# Side-chain swaps in a nanobody against a Eubacterium plasmid stabilization system protein

The target, a plasmid stabilization system protein from Eubacterium: MKSYEVIVTDAARKDIERIWRYITTELFEPDAAKTFKKRLMSEILKLGQMPARHSIYRKEPWAARGIRFFKTGHFLTFFIILESEQQVYVLRTVYEKRNLEDIWN

The starting nanobody (VHH): QVQLVESGGGLVQAGGSLTLSCVASGRTSSVKTYGWFRQAPGKEREFVAAIRWSDGSTNYADSVKGRFTISRDDAKNTVYLQMNSLKPEETAVYYCAASNDDRPTRVSDVYEYWGQGTQVTVSS

Computed backbone of the complex, before any changes:
Amino acid sequence: MKSYEVIVTDAARKDIERIWRYITTELFEPDAAKTFKKRLMSEILKLGQMPARHSIYRKEPWAARGIRFFKTGHFLTFFIILESEQQVYVLRTVYEKRNLEDIWN
Amino acid sequence: QVQLVESGGGLVQAGGSLTLSCVASGRTSSVKTYGWFRQAPGKEREFVAAIRWSDGSTNYADSVKGRFTISRDDAKNTVYLQMNSLKPEETAVYYCAASNDDRPTRVSDVYEYWGQGTQVTVSS
């Protein structure tokens, strides 16, 4: 069974921090923020095994680049698999209804 | 915030050598990684080399190992790509890229800042 190194990029880390701050300071839900963060980090760590189980995002140009995603609550986490390096790069975590063109150059 | 300007491209005969430069300016203190990518007409952009600023560790595409060398000059905020034994198929626009991420990775999506590119043409 192949094991992958899971790498959380600086951009993804900052995205997660922004979401955590939003839930705590704007929604006033610190327990929900803790639950979300624990669940999200668990799902990210699971990418170390069989990361290709998650679907490729169907919109271009992300589909052609092999960008995959999963959902945690109302947020999508985007990642790419480097098969020959056995690495997974977690690229972004964003609100599910956000226009990706505004985020991704 | 960060501007990258490549130079040193041009026409060179097969087997020749060329050195590209990339000068970084702006808020460069947060940049941890620089890379070179290239794009030939009708092809996807491909990774060439990357360097971690802090310790000079490098990553190279297999196709250029032993022939190309990426290096840095901290005093000039400049990254270099020394290209030796150039082949006609290496004709492309070469782009400098930079990232706040610490890993010199081939994943182009990690790189936040990009230069305008410099043309390299290798003739037979």

The site centres on target strand residues Ile7, Ile80, Leu82, Tyr89 and Leu91, with Thr9, Asp10, Arg65, Glu85 and Trp104 around them. The binder reaches it through CDR3, setting Val107 against target Ile80, Leu82 and Tyr89. Numbering is sequential along each chain rather than by an antibody scheme.

All the structures and binding effects here are predicted, not measured. Each mutant is built on the best design so far, the incumbent, and compared with it.

## R106V

R106V is expected to reduce affinity. Binder Arg106 hydrogen-bonds to target Ser84 and forms a salt bridge with Glu85. A short, neutral valine can do neither, which may explain the loss, though the mutant has no reliable pose to inspect.

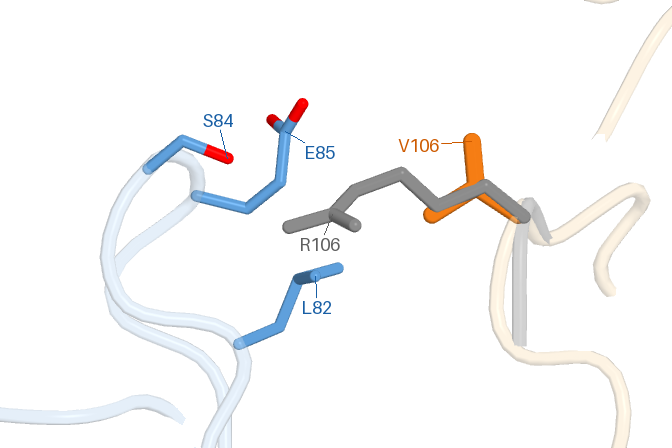
R106V beside target Leu82, Ser84 and Glu85, with the old side chain gray, the new one orange and target residues blue. Here and below, any dashes link polar atoms that lie close in one sampled model; a bond that most other predictions lack is treated as absent in the text.

## N100R/R106F

The pair N100R/R106F is predicted to diminish binding sharply. Binder Asn100 rests against target Asp10, where arginine might seem a good match, while phenylalanine removes the charge facing target Glu85. The complex cannot be modelled with confidence, and the two effects cannot be separated.

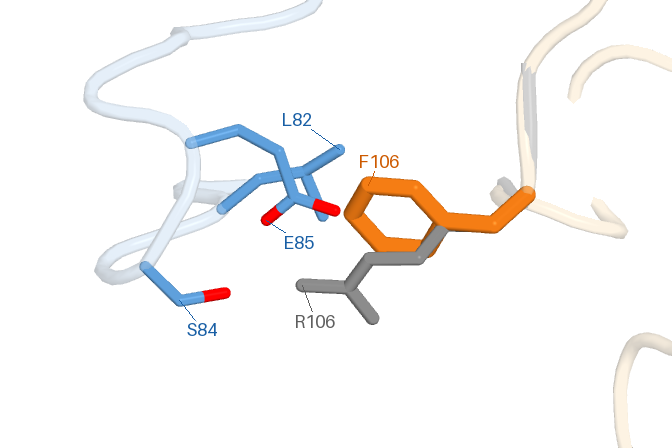
R106F laid onto the incumbent's pose, near target Leu82, Ser84 and Glu85.

## R103H

R103H is expected to enhance affinity, and it is carried forward. Binder Arg103 pairs with target Glu5 and lies against Ile7. Histidine gives up the salt bridge but touches both Ile7 and Tyr89, while binder Val110 loses its packing with that tyrosine. A compact ring may suit these strand residues better than a long, flexible chain.

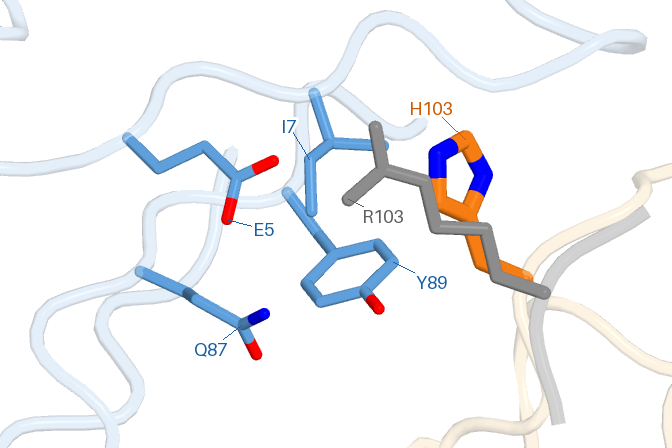
R103H with target Glu5, Ile7, Gln87 and Tyr89.

## R106Y

The swap R106Y is predicted to diminish binding greatly. In the incumbent, Arg106 leans on target Leu82 and pairs with Glu85. Tyrosine has bulk and a hydroxyl but yields no dependable pose, suggesting that these are poor substitutes for a positive charge.

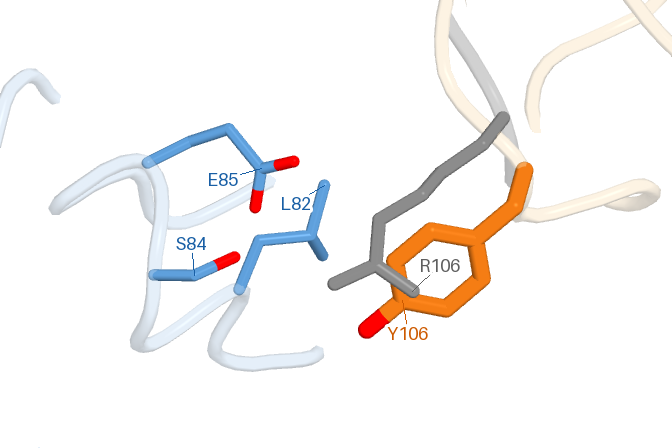
R106Y next to target Leu82, Ser84 and Glu85.

## N100D/D101E

Together, N100D/D101E are expected to reduce affinity substantially. Binder Asn100 only grazes target Asp10 and Lys14, whereas binder Asp101 sits against target Thr9 and hydrogen-bonds to the Asp10 backbone. The mutant's placement is uncertain. A new acid at 100 could repel Asp10, or the longer glutamate could overshoot the backbone bond.

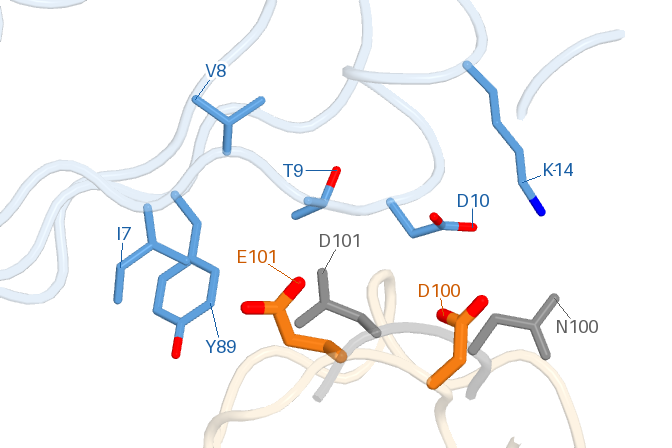
N100D/D101E among target Ile7, Val8, Thr9, Asp10, Lys14 and Tyr89.

## E112Q

E112Q is predicted to boost binding and joins R103H in the incumbent. Binder Glu112, in CDR3, has no consistent target contact, and glutamine just brushes target Asp10. Elsewhere, binder Val110 regains target Tyr89, and binder Asp109 stops packing against target Trp104. These small shifts explain little, but removing a negative charge near Asp10 may ease repulsion.

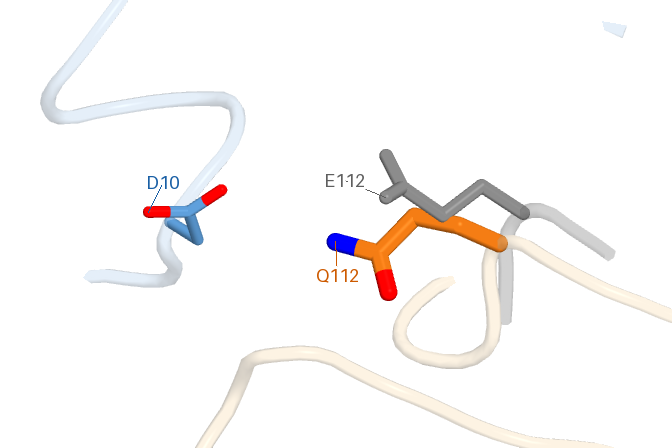
E112Q and target Asp10.

## D101I

D101I is expected to reduce affinity by a wide margin. Binder Asp101 fits against target Thr9 and Asp10 and bonds to the latter's backbone. Isoleucine's side chain cannot hydrogen-bond, a plausible reason why no convincing complex emerges.

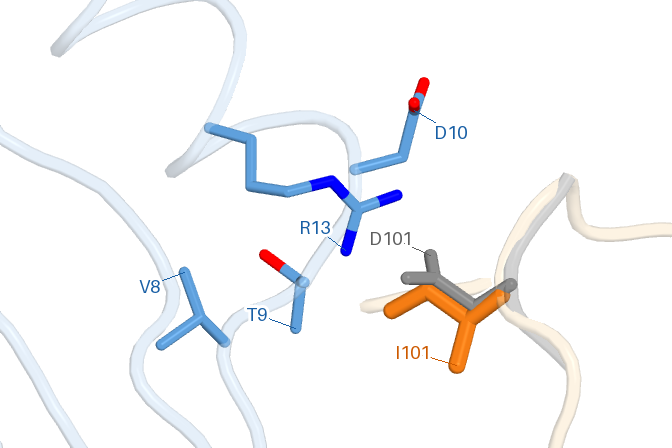
D101I superimposed on the incumbent's pose, with target Val8, Thr9, Asp10 and Arg13.

## H103N/D109S

Combining H103N/D109S is predicted to diminish binding severely. Binder Asn103 keeps target Tyr89 but loses Ile7. Binder Ser109 touches target Leu91 and Trp104, without aspartate's salt bridge to Arg65 or hydrogen bond to Trp104.

Binder Thr105 also loses its hydrogen bond to target Tyr89, and binder Arg106 its packing with target Leu82. The loop seems to loosen at several points, though neither swap can be blamed alone.

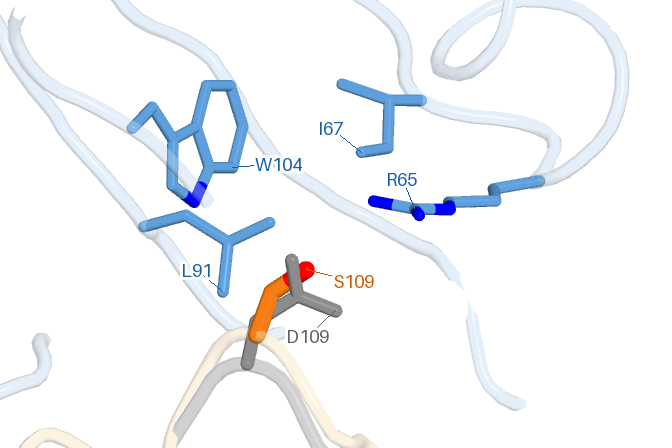
D109S with target Arg65, Ile67, Leu91 and Trp104.

## H103T/T105I

H103T/T105I is expected to reduce affinity greatly. Binder His103 and Thr105 both lie against target Tyr89, and the threonine also hydrogen-bonds to it. Removing the ring and that hydroxyl together may undo the hold on the tyrosine, but the mutant's pose is too uncertain to say.

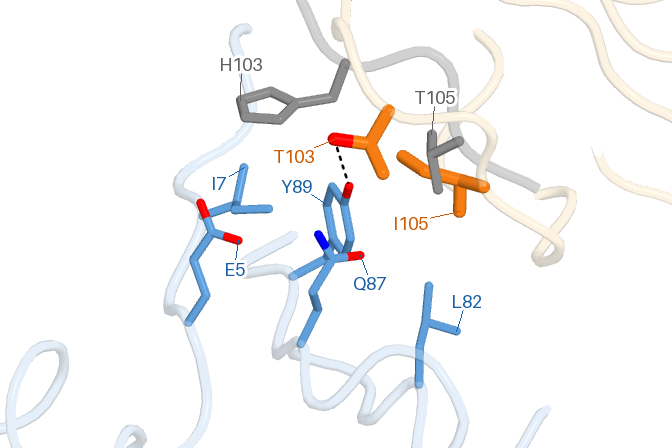
H103T/T105I near target Glu5, Ile7, Leu82, Gln87 and Tyr89.

## D101Y/V107G

The double swap D101Y/V107G is predicted to diminish binding steeply. Tyrosine puts a large ring where binder Asp101 meets the target backbone, and glycine removes the side chain covering target Ile80, Leu82 and Tyr89. Either could be costly, and there is no trustworthy pose to consult.

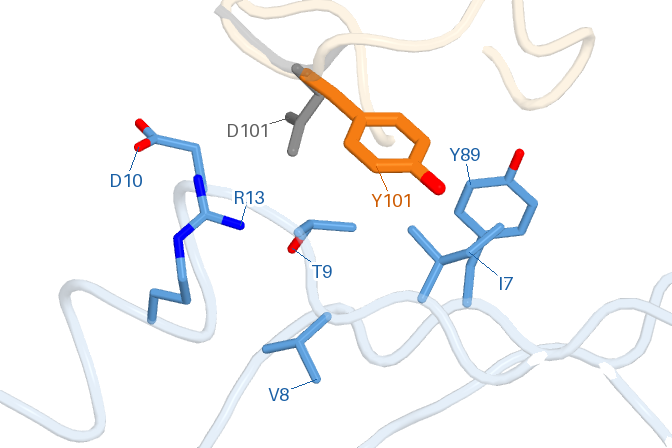
D101Y overlaid on the incumbent's pose, with target Ile7, Val8, Thr9, Asp10, Arg13 and Tyr89.

## D109N

D109N is expected to reduce affinity. Binder Asn109 still touches target Leu91, but the salt bridge to Arg65 and the hydrogen bond to Trp104 are gone. The amide is about the same size as the acid, so the likely problem is giving up polar contacts without gaining any packing.

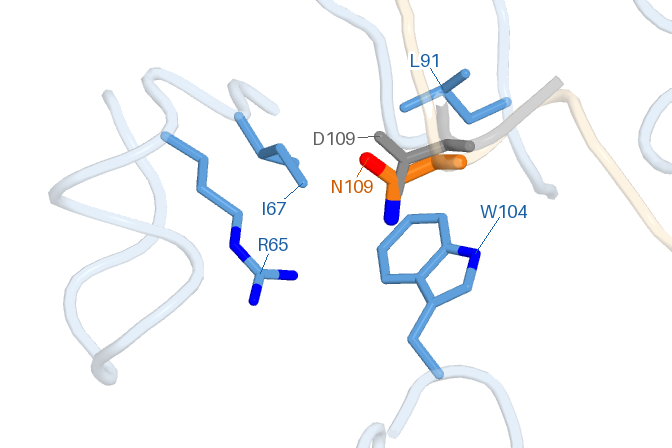
D109N beside target Arg65, Ile67, Leu91 and Trp104.

## N100T

N100T is predicted to boost binding, making the incumbent N100T/R103H/E112Q. Where binder Asn100 merely skims target Asp10, threonine forms a hydrogen bond, probably because its hydroxyl is better placed. Binder Asp109 also recovers its packing with target Trp104, while binder Val110 eases off target Tyr89.

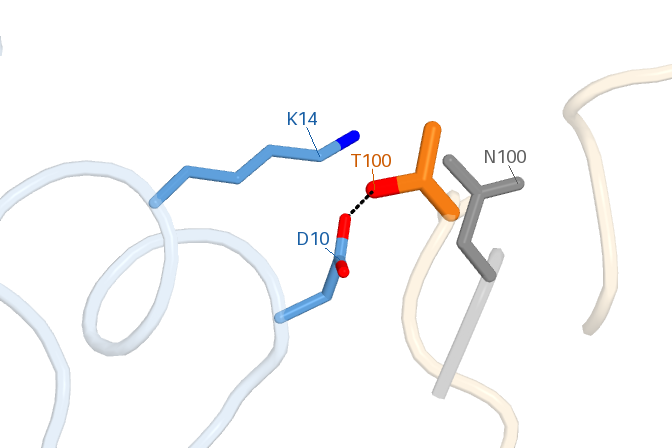
N100T with target Asp10 and Lys14.

## D109W/V110I

D109W/V110I is expected to reduce affinity sharply. Binder Trp109 lies against target Trp62, Arg65 and Trp104, but loses aspartate's salt bridge, hydrogen bond and contact with Leu91. Binder Ile110 packs against target Thr9, replacing valine's glancing contacts with Thr9, Tyr89 and Leu91. The added bulk apparently fails to repay the losses, although each swap's share is unknown.

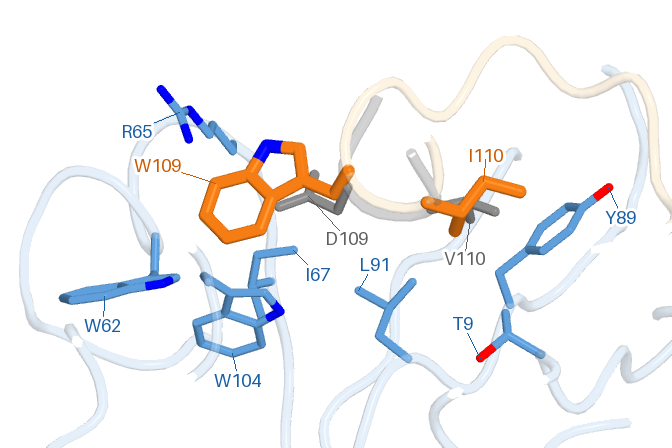
D109W/V110I among target Thr9, Trp62, Arg65, Ile67, Tyr89, Leu91 and Trp104.

## T105S

T105S is predicted to diminish binding greatly. Binder Ser105 keeps both the hydrogen bond and the packing with target Tyr89, so its own contacts do not explain the drop. Nearby, binder His103 loses Tyr89 and binder Val110 gains it. Threonine's methyl group may help shape the loop around that ring.

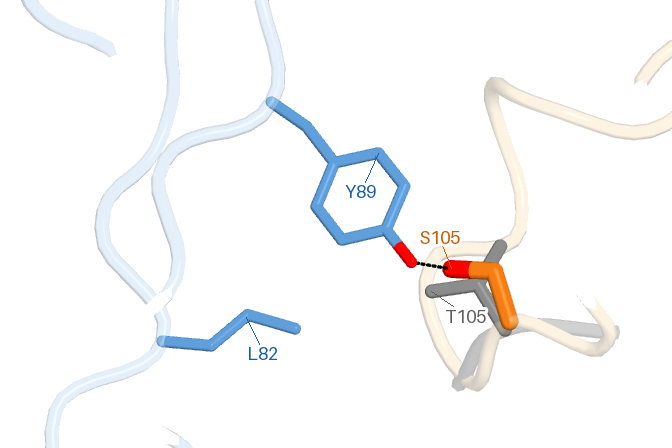
T105S next to target Leu82 and Tyr89.

## D101V

The swap D101V is expected to reduce affinity substantially. Valine is close to binder Asp101 in size but cannot replace its hydrogen bond to the backbone of target Asp10. As with isoleucine, the binder cannot be placed reliably.

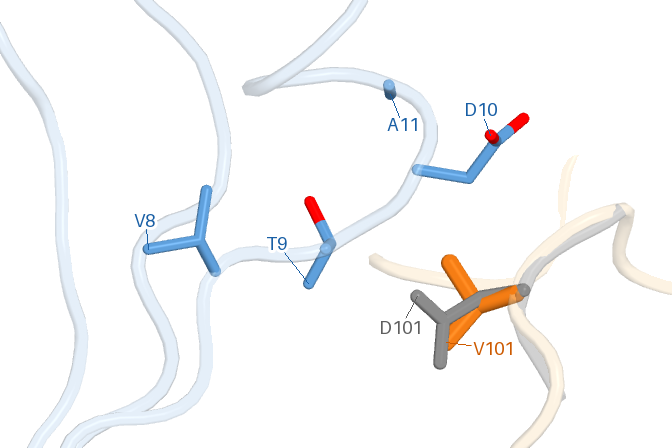
D101V laid onto the incumbent's pose, near target Val8, Thr9, Asp10 and Ala11.

## D101R

D101R is predicted to diminish binding severely. A long cation replaces the short acid at target Thr9 and Asp10, and the pose is again unresolved. Taken together, the swaps at binder position 101 suggest a need for a short hydrogen-bond acceptor.

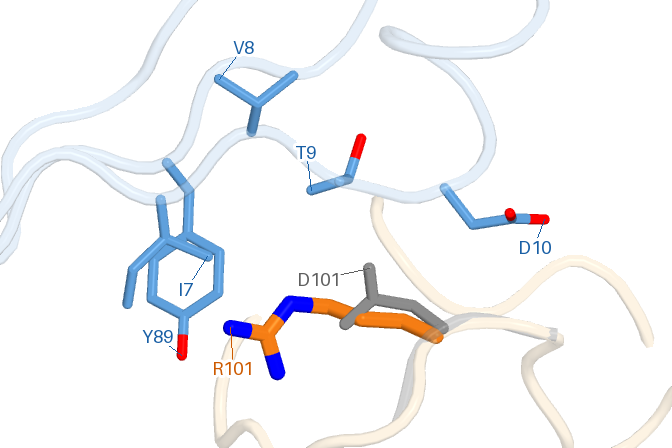
D101R superimposed on the incumbent's pose, with target Ile7, Val8, Thr9, Asp10 and Tyr89.

## V31T/D109L

V31T/D109L is expected to enhance affinity, and both swaps are kept. Binder position 31, in CDR1, makes no lasting target contact before or after. Binder Leu109 gives up aspartate's polar bonds and its contact with target Leu91, and settles against target Ile67 and Trp104.

The salt bridge to target Arg65 therefore looks dispensable. Leucine may offer a hydrophobic fit that serine, asparagine and the much larger tryptophan lack, though a contribution from V31T cannot be excluded.

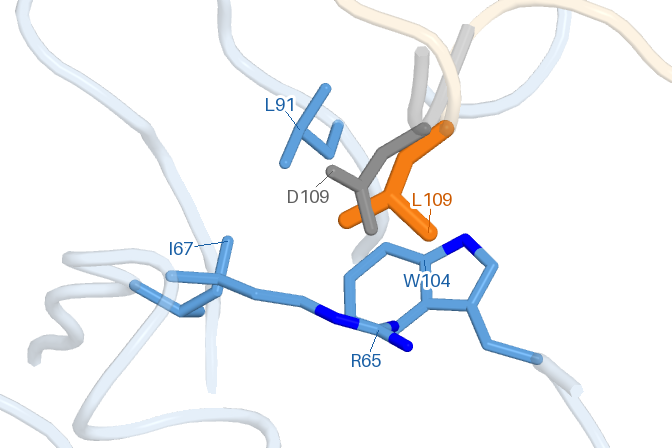
D109L with target Arg65, Ile67, Leu91 and Trp104.

## The resulting design

The best design overall carries V31T/N100T/R103H/D109L/E112Q, a combination predicted to boost binding greatly over the start, and its interface is modelled with confidence.

Its sequence: QVQLVESGGGLVQAGGSLTLSCVASGRTSSTKTYGWFRQAPGKEREFVAAIRWSDGSTNYADSVKGRFTISRDDAKNTVYLQMNSLKPEETAVYYCAASTDDHPTRVSLVYQYWGQGTQVTVSS

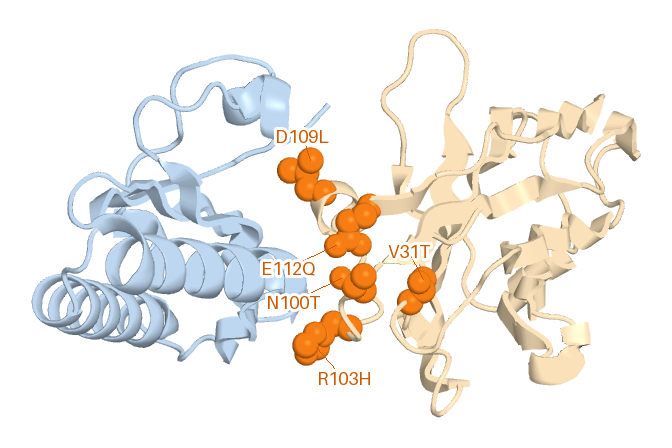
The whole final complex, with the target pale blue, the binder pale orange and side chains that differ from the start as orange spheres.

## What this target wants from a binder

The predictions favor a CDR3 that covers the target's strands with compact side chains. Binder His103 spans target Ile7 and Tyr89, binder Thr105 rests on Tyr89 (without its earlier hydrogen bond), and binder Val107 covers target Ile80, Leu82 and Tyr89.

Around that patch, they favor specific polar partners: a hydroxyl at binder position 100 for target Asp10, aspartate at 101 for the Asp10 backbone, and arginine at 106 for target Glu85. Neutral glutamine is preferred to glutamate at binder position 112. At 109, leucine against target Ile67 and Trp104 fares best, though it is seen only alongside V31T.

The modelled results argue against replacing binder Asp101, removing the charge of Arg106, trimming Thr105 to serine, or dropping the polar bonds at 109 without a good hydrophobic fit in return.